# Antibody substitutions against a phage DUF7455 domain

An arginine in a short loop, flanked by an aspartate and a cysteine, is the most distinctive residue of this site. The target was a DUF7455 domain-containing protein from an uncultured Caudovirales phage, possibly one domain of it, and the binder was an antibody Fv. Every structure was computed, and each outcome reflects a predicted interface score rather than a measured affinity.

Target: METTVEERQERKLLIADRCDRCGAQAFVLVKGVAGELYFCGHHYSKNEEALIKFSYEIIDERNFINEKSSSSPI

Starting design: VH: EVQLVESGGGLVQPGGSLRLSCAASGFTGSPDRTHWVRQAPGKGLEWVGALGKRGLATYNSNLKSRFTISRDTSKNTVYLQMNSLRAEDTAVYYCARLEVDYNGSSRVYWGQGTLVTVSS VL: DIQMTQSPSSLSASVGDRVTITCRASESIDSSLSWYQQKPGKAPKLLIYNADTLESGVPSRFSGSGSGTDFTLTISSLQPEDFATYYCKQNYDDEDTFGQGTKVEIK

A model of the two together, with the target as the first chain:
């Protein structure tokens, strides 16, 4: 039986990185020539097609979303 | 320490304009997300809008045609520009600022509120 | 927008009572809900965010629970300083919305 220990992926986005649309914890960083934008899973998915066209790089960490993912306190 | 102070409220006739200020002092960095929340006399809280760290604004859909949120980072101040004011805009307007540290701990700061009265 | 409905609109309780306030969202907001306390003439005070995370400095008698559409604020043993109006607010979408408030009065 081949059993591998799952390697813990290093996070590039921090808990203090907040969605530019709503202030929830960000899980996607969109890099474009005009600047960078941070998104929660909801707002990235809602705008995905446009954000892909805007960007030269996308750091997508949505696989780390869980029930305890922080919304904006206000 | 950190303080938020709203100003610019007062008496204005219907159809007029006002610009409210939310001035921050005691901060060492730029604001994270800043909100405007209003409360009509004897009524509940109503979210007006917010301005994110990178300048992206979101609004209450019923107000967005008349209200604009902006910032002057050199003065550490967030503004609420209110145009075409109506009697139903009469309220105390609060600003609230979110601070999130590198560990994800948060602090929320509120101003004291500024009263806007829209009346003939 | 996402509508938030609080229950009850008001309640009367005695010091020491267990108080429960509910908030229902018109669609799923995951855990993107906060609870606020407001006393007359004062700015609101954040109690709980992310449905169940207690804000710093808030007494442990306050707790929150729920996810999806149904959320609860509980005060395990009401104190004299807890007589206030309580609001929930969702911040799942671009547009935040408050519940209509629940006034907690002394019996």
């Amino acid at each position: 039986m081949e059993t591998t220990v799952e390697e813990r992926q290093e996070r590039k986005l921090l808990i203090a990185d907040r969605c530019d649309r709503c202030g929830a914890q960000a899980f996607v960083l969109v890099k474009g020539v005009a600047g960078e934008l941070y998104f929660c899973g909801h707002h990235y998915s809602k705008n995905e097609e446009a954000l892909i066209k805007f960007s030269y790089e996308i750091i997508d960490e949505r696989n780390f979303i869980n029930e305890k993912s922080s919304s904006s306190p206000i | 320490e950190v303080q938020l102070v709203e100003s610019g409220g007062g008496l204005v006739q219907p159809g007029g304009s006002l610009r409210l200020s939310c001035a921050a002092s005691g901060f060492t960095g730029s604001p994270d997300r800043t909100h405007w929340v209003r409360q009509a006399p004897g009524k509940g809280l109503e979210w007006v809008g917010a301005l994110g760290k990178r300048g992206l604004a979101t609004y209450n859909s019923n107000l967005k045609s008349r209200f604009t949120i902006s910032r002057d980072t050199s003065k550490n101040t967030v503004y609420l520009q209110m145009n075409s004011l109506r009697a139903e805009d009469t309220a105390v307007y609060y600003c609230a600022r979110l601070e999130v540290d590198y560990n994800g701990s948060s602090r929320v700061y509120w101003g004291q509120g500024t009263l806007v009265t829209v009346s003939s | 927008d996402i509508q938030m409905t609080q229950s009850p609109s008001s309640l009367s309780a005695s010091v020491g009572d267990r108080v429960t306030i509910t908030c229902r969202a018109s669609e799923s907001i995951d855990s993107s809900l906060s609870w606020y306390q407001q006393k007359p003439g004062k700015a609101p005070k954040l109690l709980i965010y992310n449905a169940d995370t207690l804000e710093s400095g808030v007494p442990s008698r306050f707790s929150g629970s729920g996810s999806g559409t149904d959320f609860t604020l509980t005060i395990s043993s009401l104190q004299p300083e807890d007589f206030a109006t309580y609001y929930c607010k969702q911040n799942y979408d671009d547009e935040d919305t408050f519940g209509q408030g629940t006034k907690v009065e002394i019996k």

Numbering is sequential along each chain and follows no antibody scheme. On the target, the site comprised the loop around R21, a strand spanning E36 to F39, a helix bearing H42, H43, K46 and N47, and the C-terminal tail from S70 to I74. Each trial was built on the running best, initially the starting design, and compared with it.

## Trial 1: heavy-chain Y102L, light-chain Y49H + N91L + D94I

Heavy-chain Y102L with light-chain Y49H + N91L + D94I was inferior by the score. No reliable pose emerged. In light-chain CDR3, D94 had formed a salt bridge with target R21 and hydrogen bonds with H43, while N91 had bonded to the target's S72 backbone. Light-chain Y49 had rested on target P73, and heavy-chain Y102 was peripheral. Removing two polar side chains may have mattered, but neither was tested alone.

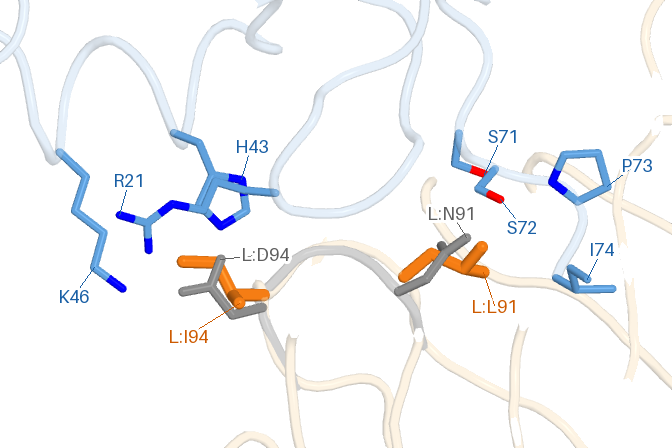
Light-chain D94I + N91L overlaid on the earlier pose near target R21, H43 and S72, with old side chains gray, new ones orange and target residues blue. Throughout, dashed lines are the polar contacts of just the one model drawn; only those that persist from model to model count as bonds in the text.

## Trial 2: heavy-chain R33G + V108T, light-chain S31D + S32Q

Heavy-chain R33G + V108T with light-chain S31D + S32Q also scored as inferior, and could not be placed with confidence. Heavy-chain R33, in CDR1, had bonded to the target's R21 backbone and covered C22 and G23, which glycine has no side chain to do. Threonine added polarity where heavy-chain V108 had met target I74. Both light-chain serines had only grazed target S71.

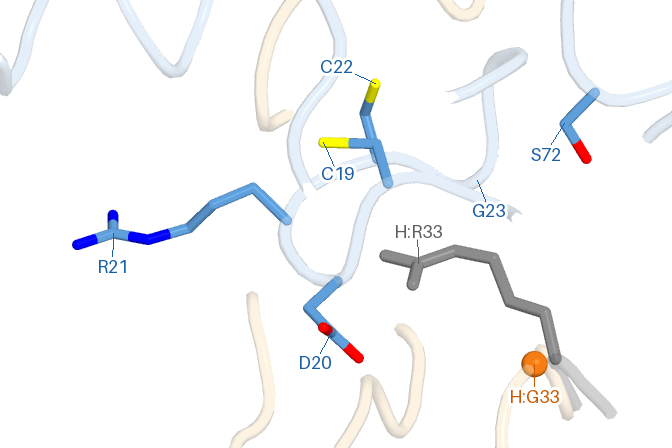
Heavy-chain R33G superimposed on the earlier pose beside target R21, C22 and G23.

## Trial 3: heavy-chain L56R

By the score, heavy-chain L56R was inferior. This CDR2 leucine had lain against target D20 and R21, and the variant had no dependable pose. A positive charge so near target R21 was plausibly unfavorable, despite the neighboring aspartate.

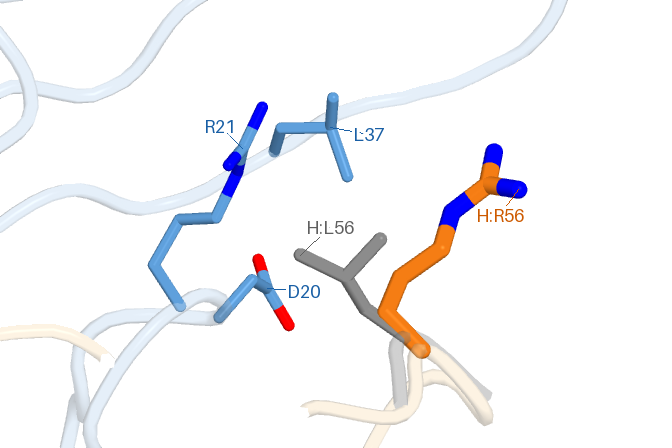
Heavy-chain L56R overlaid on the earlier pose near target D20, R21 and L37.

## Trial 4: light-chain Y92F

Light-chain Y92F left the score essentially unchanged and was not kept. Phenylalanine preserved this CDR3 position's packing against target H42, and its backbone gained a hydrogen bond to H43. The tyrosine hydroxyl therefore appeared dispensable.

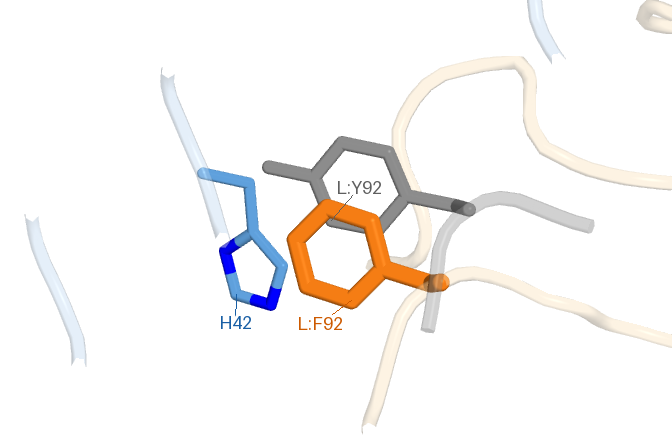
Light-chain Y92F beside target H42.

## Trial 5: heavy-chain G104L

The heavy-chain G104L variant was inferior by the score, with no trustworthy pose. The CDR3 glycine had only brushed target I15, so lost contacts do not explain the result. The loop may need glycine's flexibility or small size.

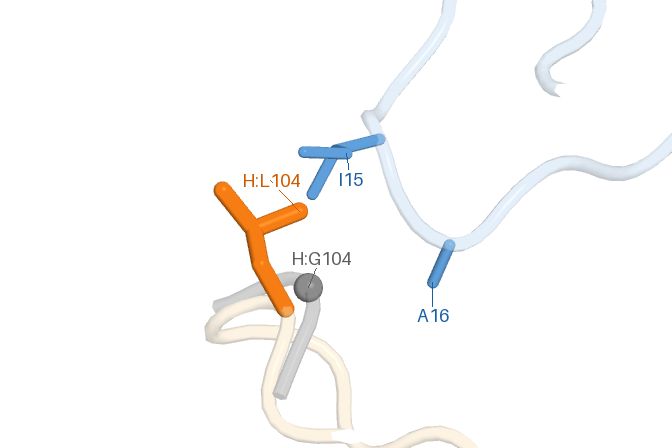
Heavy-chain G104L superimposed on the earlier pose near target I15 and A16.

## Trial 6: heavy-chain L56F + V100F, light-chain S32P + D94R

Combining heavy-chain L56F + V100F with light-chain S32P + D94R gave an inferior score and an uncertain placement. Bulky rings replaced heavy-chain L56, against target D20 and R21, and V100, against target A16 and R18. Light-chain D94R reversed a charge that had paired with target R21, probably introducing repulsion. Proline could also have distorted light-chain CDR1.

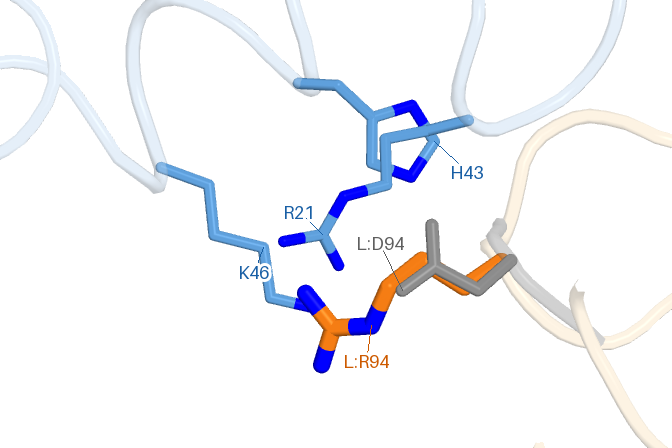
Light-chain D94R overlaid on the earlier pose near target R21, H43 and K46.

## Trial 7: heavy-chain H35W + R54E + L98W, light-chain N50K

Heavy-chain H35W + R54E + L98W with light-chain N50K proved inferior by the score. No pose was credible. Heavy-chain H35 and L98 had contacted target I74 and P73 respectively, and two tryptophans may have crowded this tail. Heavy-chain R54E turned a salt-bridge partner of target D20 into a like charge. Light-chain N50 had packed against target S70 and bonded to the S71 backbone.

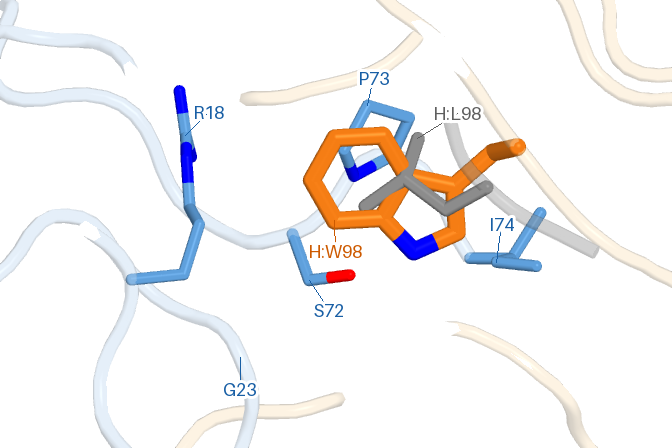
Heavy-chain L98W laid onto the earlier pose near target G23, P73 and I74.

## Trial 8: heavy-chain R33L + L98A, light-chain S34T + D93R

The score marked heavy-chain R33L + L98A with light-chain S34T + D93R as inferior, and the docking was unresolved. Heavy-chain R33L removed the group that had bonded to target R21, and L98A shortened a side chain resting on target P73. Light-chain D93R reversed the charge paired with target K46, whereas S34 had been marginal. No single cause could be separated.

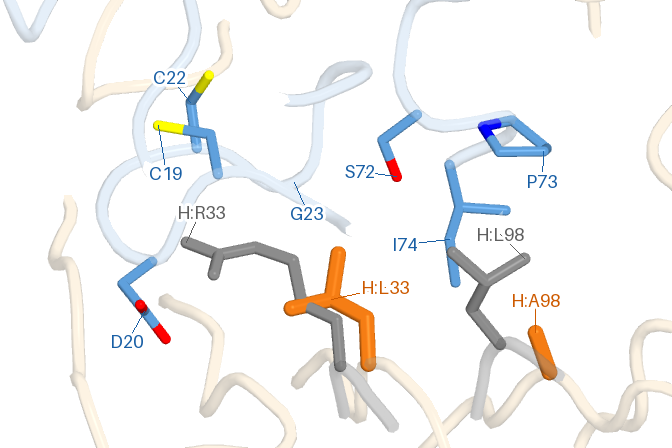
Heavy-chain R33L + L98A overlaid on the earlier pose near target C22, G23 and P73.

## Trial 9: light-chain Y92W

Light-chain Y92W was superior by the score and became the running best. Tryptophan still packed against target H42, and its backbone now bonded to both H42 and H43. Light-chain D93 gained a backbone bond to target H43, D94 reached target K46, and heavy-chain R54 added a backbone bond to target D20. Light-chain N50 lost contact with target S70. Since phenylalanine had been neutral, the larger ring probably seated CDR3 better against the helix.

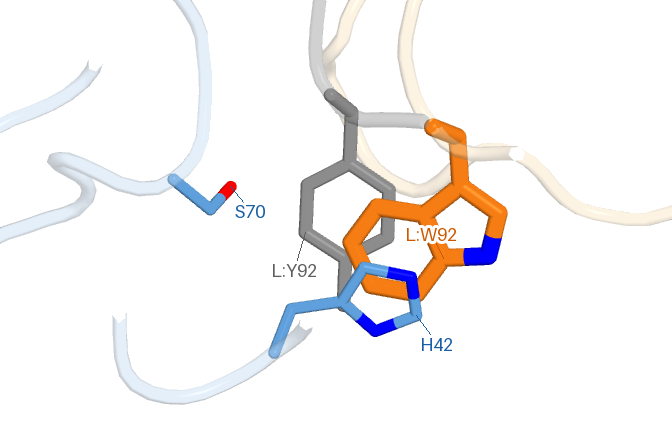
Light-chain Y92W with target H42 and S70.

## Trial 10: heavy-chain D32M + L98Y, light-chain S31R

Heavy-chain D32M + L98Y with light-chain S31R was far inferior by the score, yielding no reliable pose. Heavy-chain D32 had lain against target R18, where an acid is a natural fit, and L98 against target P73 and I74. Methionine removed the charge, and tyrosine may have been too bulky. Light-chain S31 had scarcely reached target S71.

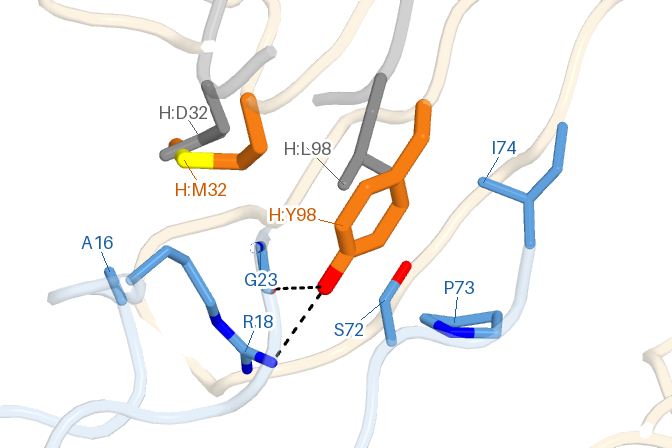
Heavy-chain L98Y + D32M with target R18, P73 and I74.

## Trial 11: heavy-chain R33M, light-chain D93G + D96K

Heavy-chain R33M with light-chain D93G + D96K scored as superior, and all three substitutions were carried forward. Methionine gave up arginine's bonds to the target's D20 and R21 backbone but packed against D20, R21 and C22. Light-chain G93 kept the backbone bond to target H43 while losing the K46 salt bridge. Light-chain position 96, previously marginal, now bonded to the target's R21 backbone and touched C22.

Elsewhere, heavy-chain K53 and T58 gained hydrogen bonds to target D20 and R21 respectively. Light-chain N91 gained one to target C22, and D94 lost one to R21. The gain could not be assigned to any one substitution.

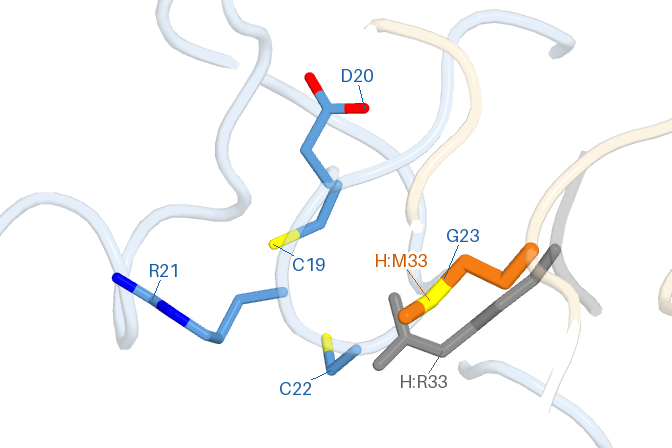
Heavy-chain R33M against target D20, R21 and C22.

## Trial 12: light-chain K96D

Light-chain K96D, a reversion, was far superior by the score and became the running best. The restored aspartate formed a salt bridge with target R21, replacing lysine's backbone bond and C22 contact. Light-chain G93 and D94 gained backbone bonds to target R21, while heavy-chain T58 lost its bond there. Heavy-chain L98 shifted from target G23 to I74, and V100 left target A16. Charge complementarity with R21 was the likely cause. The lysine had evidently been a liability within an otherwise favorable combination.

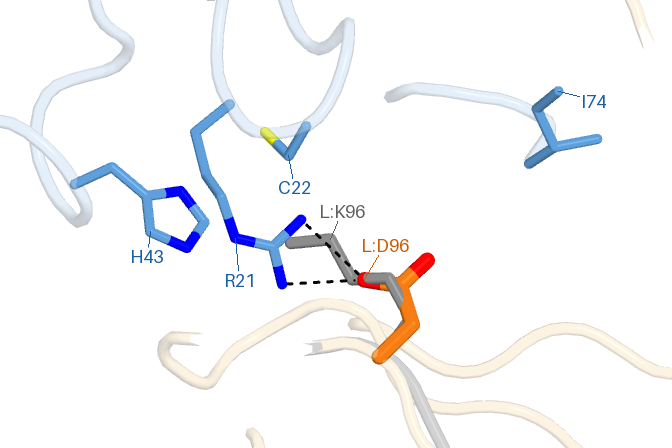
Light-chain K96D near target R21, C22 and H43.

## Trial 13: light-chain S34R

With light-chain S34R, the score was about level, and serine was retained. The CDR1 serine had hardly reached target P73, whereas arginine bonded to the target's S72 and I74 backbone and packed against I74. The cost of burying a long, charged side chain may have offset these contacts.

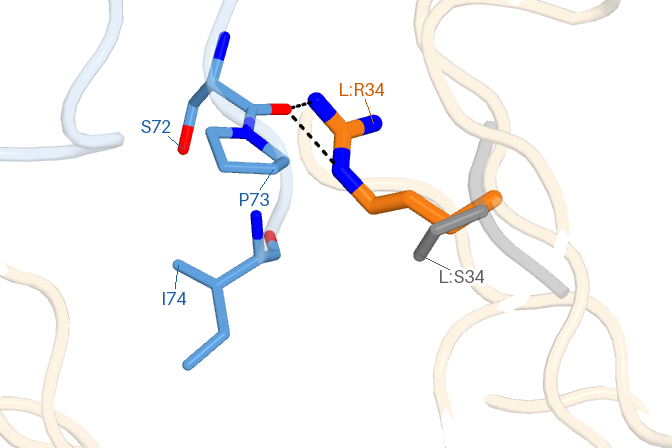
Light-chain S34R beside target S72, P73 and I74.

## Trial 14: heavy-chain T58Q + Y102Q, light-chain N50D + D94L

Heavy-chain T58Q + Y102Q with light-chain N50D + D94L was far inferior by the score. Heavy-chain Q58 still packed against target R21, and Q102 stayed peripheral. Light-chain N50D loosened the contact with target S71, and D94L lost the backbone bond to target R21. Heavy-chain K53 and R54 also lost contacts with target D20 and E36 respectively. Leucine seemed poorly suited to the polar surface around target R21 and N47, though its effect was not isolated.

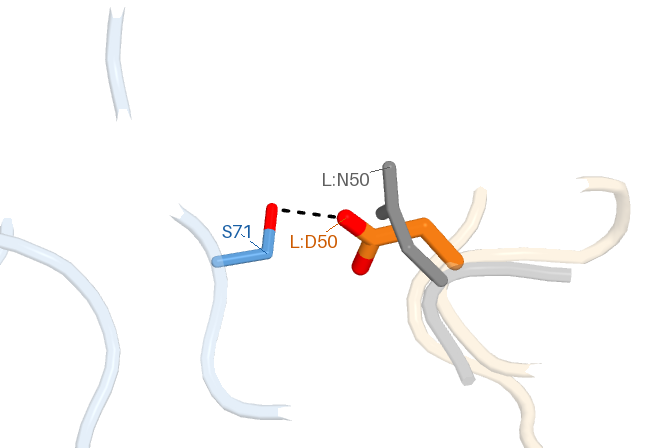
Light-chain N50D next to target S71.

## Trial 15: heavy-chain R54H + D101G, light-chain N91I + G93D

A superior score followed heavy-chain R54H + D101G with light-chain N91I + G93D, and this variant became the running best. Heavy-chain H54 hydrogen-bonded to target D20 instead of forming a salt bridge, keeping the Y38 contact but losing R18 and E36. Heavy-chain position 101 remained marginal. Light-chain I91 made a backbone bond to target H43, where asparagine had made only glancing contacts, and D93 restored the salt bridge with target K46.

Heavy-chain L56 gained packing against target R21 and L37. Light-chain Y36 bonded to the target's I74 backbone, while light-chain L46 left P73. The restored charge pair plausibly helped, but the four substitutions shared the credit.

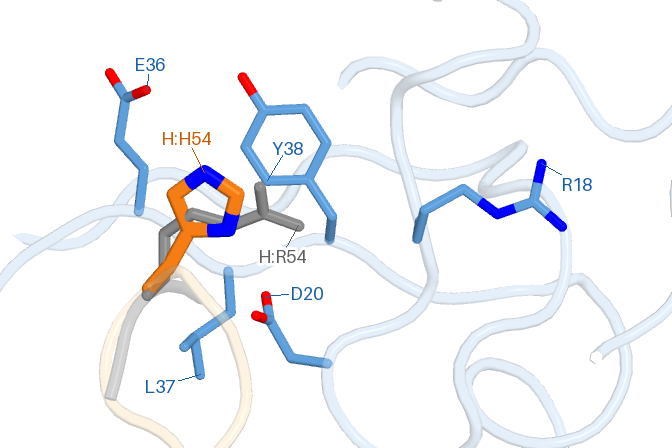
Heavy-chain R54H with target R18, D20, E36 and Y38.

## Trial 16: light-chain Y49F

Light-chain Y49F made no appreciable difference to the score, so tyrosine stayed. Both rings at this framework position packed against target P73, suggesting that the contact did not depend on the hydroxyl.

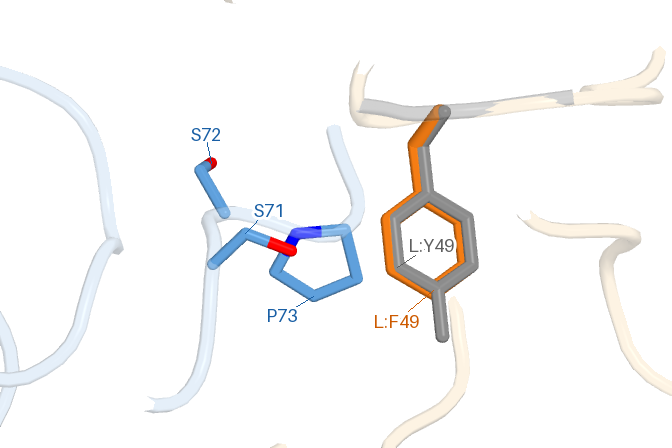
Light-chain Y49F near target S71, S72 and P73.

## Trial 17: heavy-chain G52R + Y102A, light-chain N50S + D94L

By the score, heavy-chain G52R + Y102A with light-chain N50S + D94L was far inferior. The variant had no dependable pose. Light-chain D94 had formed a salt bridge with target K46 and a hydrogen bond with N47, neither available to a leucine side chain, and light-chain N50 had packed against target S71. Heavy-chain G52 and Y102 had made only faint contacts, although arginine at position 52 could have crowded CDR2.

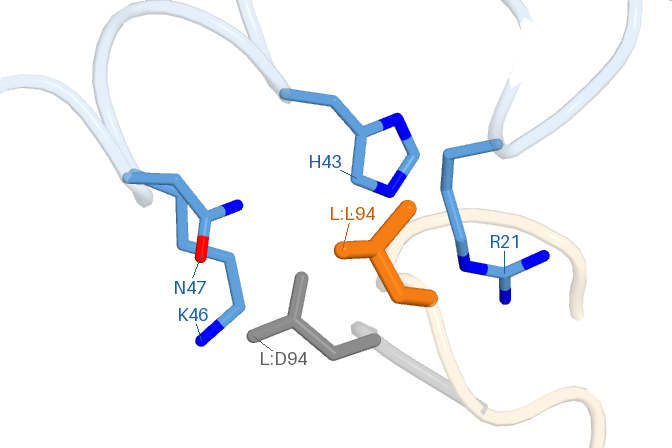
Light-chain D94L overlaid on the earlier pose near target R21, K46 and N47.

## The final design

The best design overall came from trial 15. It was far superior to the start by the score, and its predicted interface was confident. It differed by heavy-chain R33M + R54H + D101G and light-chain N91I + Y92W.

Final design: VH: EVQLVESGGGLVQPGGSLRLSCAASGFTGSPDMTHWVRQAPGKGLEWVGALGKHGLATYNSNLKSRFTISRDTSKNTVYLQMNSLRAEDTAVYYCARLEVGYNGSSRVYWGQGTLVTVSS VL: DIQMTQSPSSLSASVGDRVTITCRASESIDSSLSWYQQKPGKAPKLLIYNADTLESGVPSRFSGSGSGTDFTLTISSLQPEDFATYYCKQIWDDEDTFGQGTKVEIK

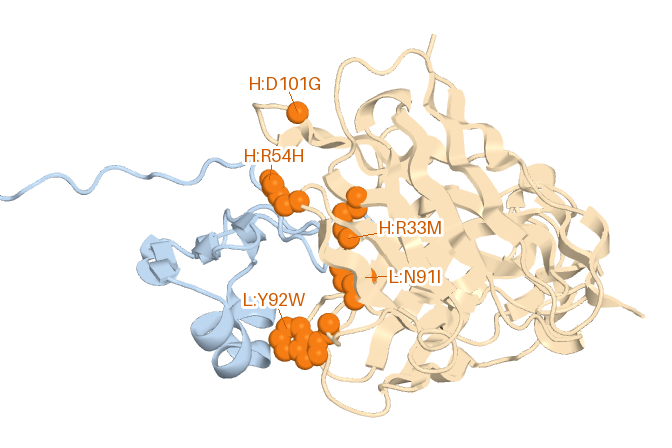
The whole final complex, with the target pale blue, the binder pale orange and side chains differing from the start as orange spheres.

## What the target wants from a binder

The predictions favored an acidic light-chain CDR3 facing target R21 and K46. Light-chain D96, paired with R21, had the clearest support. D93 and D94 both paired with K46, although one improved variant lacked D93. Every variant replacing D94 was inferior, always alongside other substitutions. At light-chain position 92, tryptophan against target H42 was preferred to tyrosine.

Around the target's D20 to G23 loop, the favored model used heavy-chain M33 and L56 for packing and H54 for hydrogen bonding. The target's P73 and I74 were cradled by heavy-chain H35, L98 and V108 and a ring at light-chain position 49, while light-chain S34, Y36 and K89 bonded to the I74 backbone.

The predictions disfavored positive charge near target R21 at heavy-chain position 56 or light-chain position 96, and leucine in place of heavy-chain G104. Resizing heavy-chain L98 also appeared risky, though it was never tested alone. Extra contacts, as with light-chain S34R, did not by themselves improve predicted binding.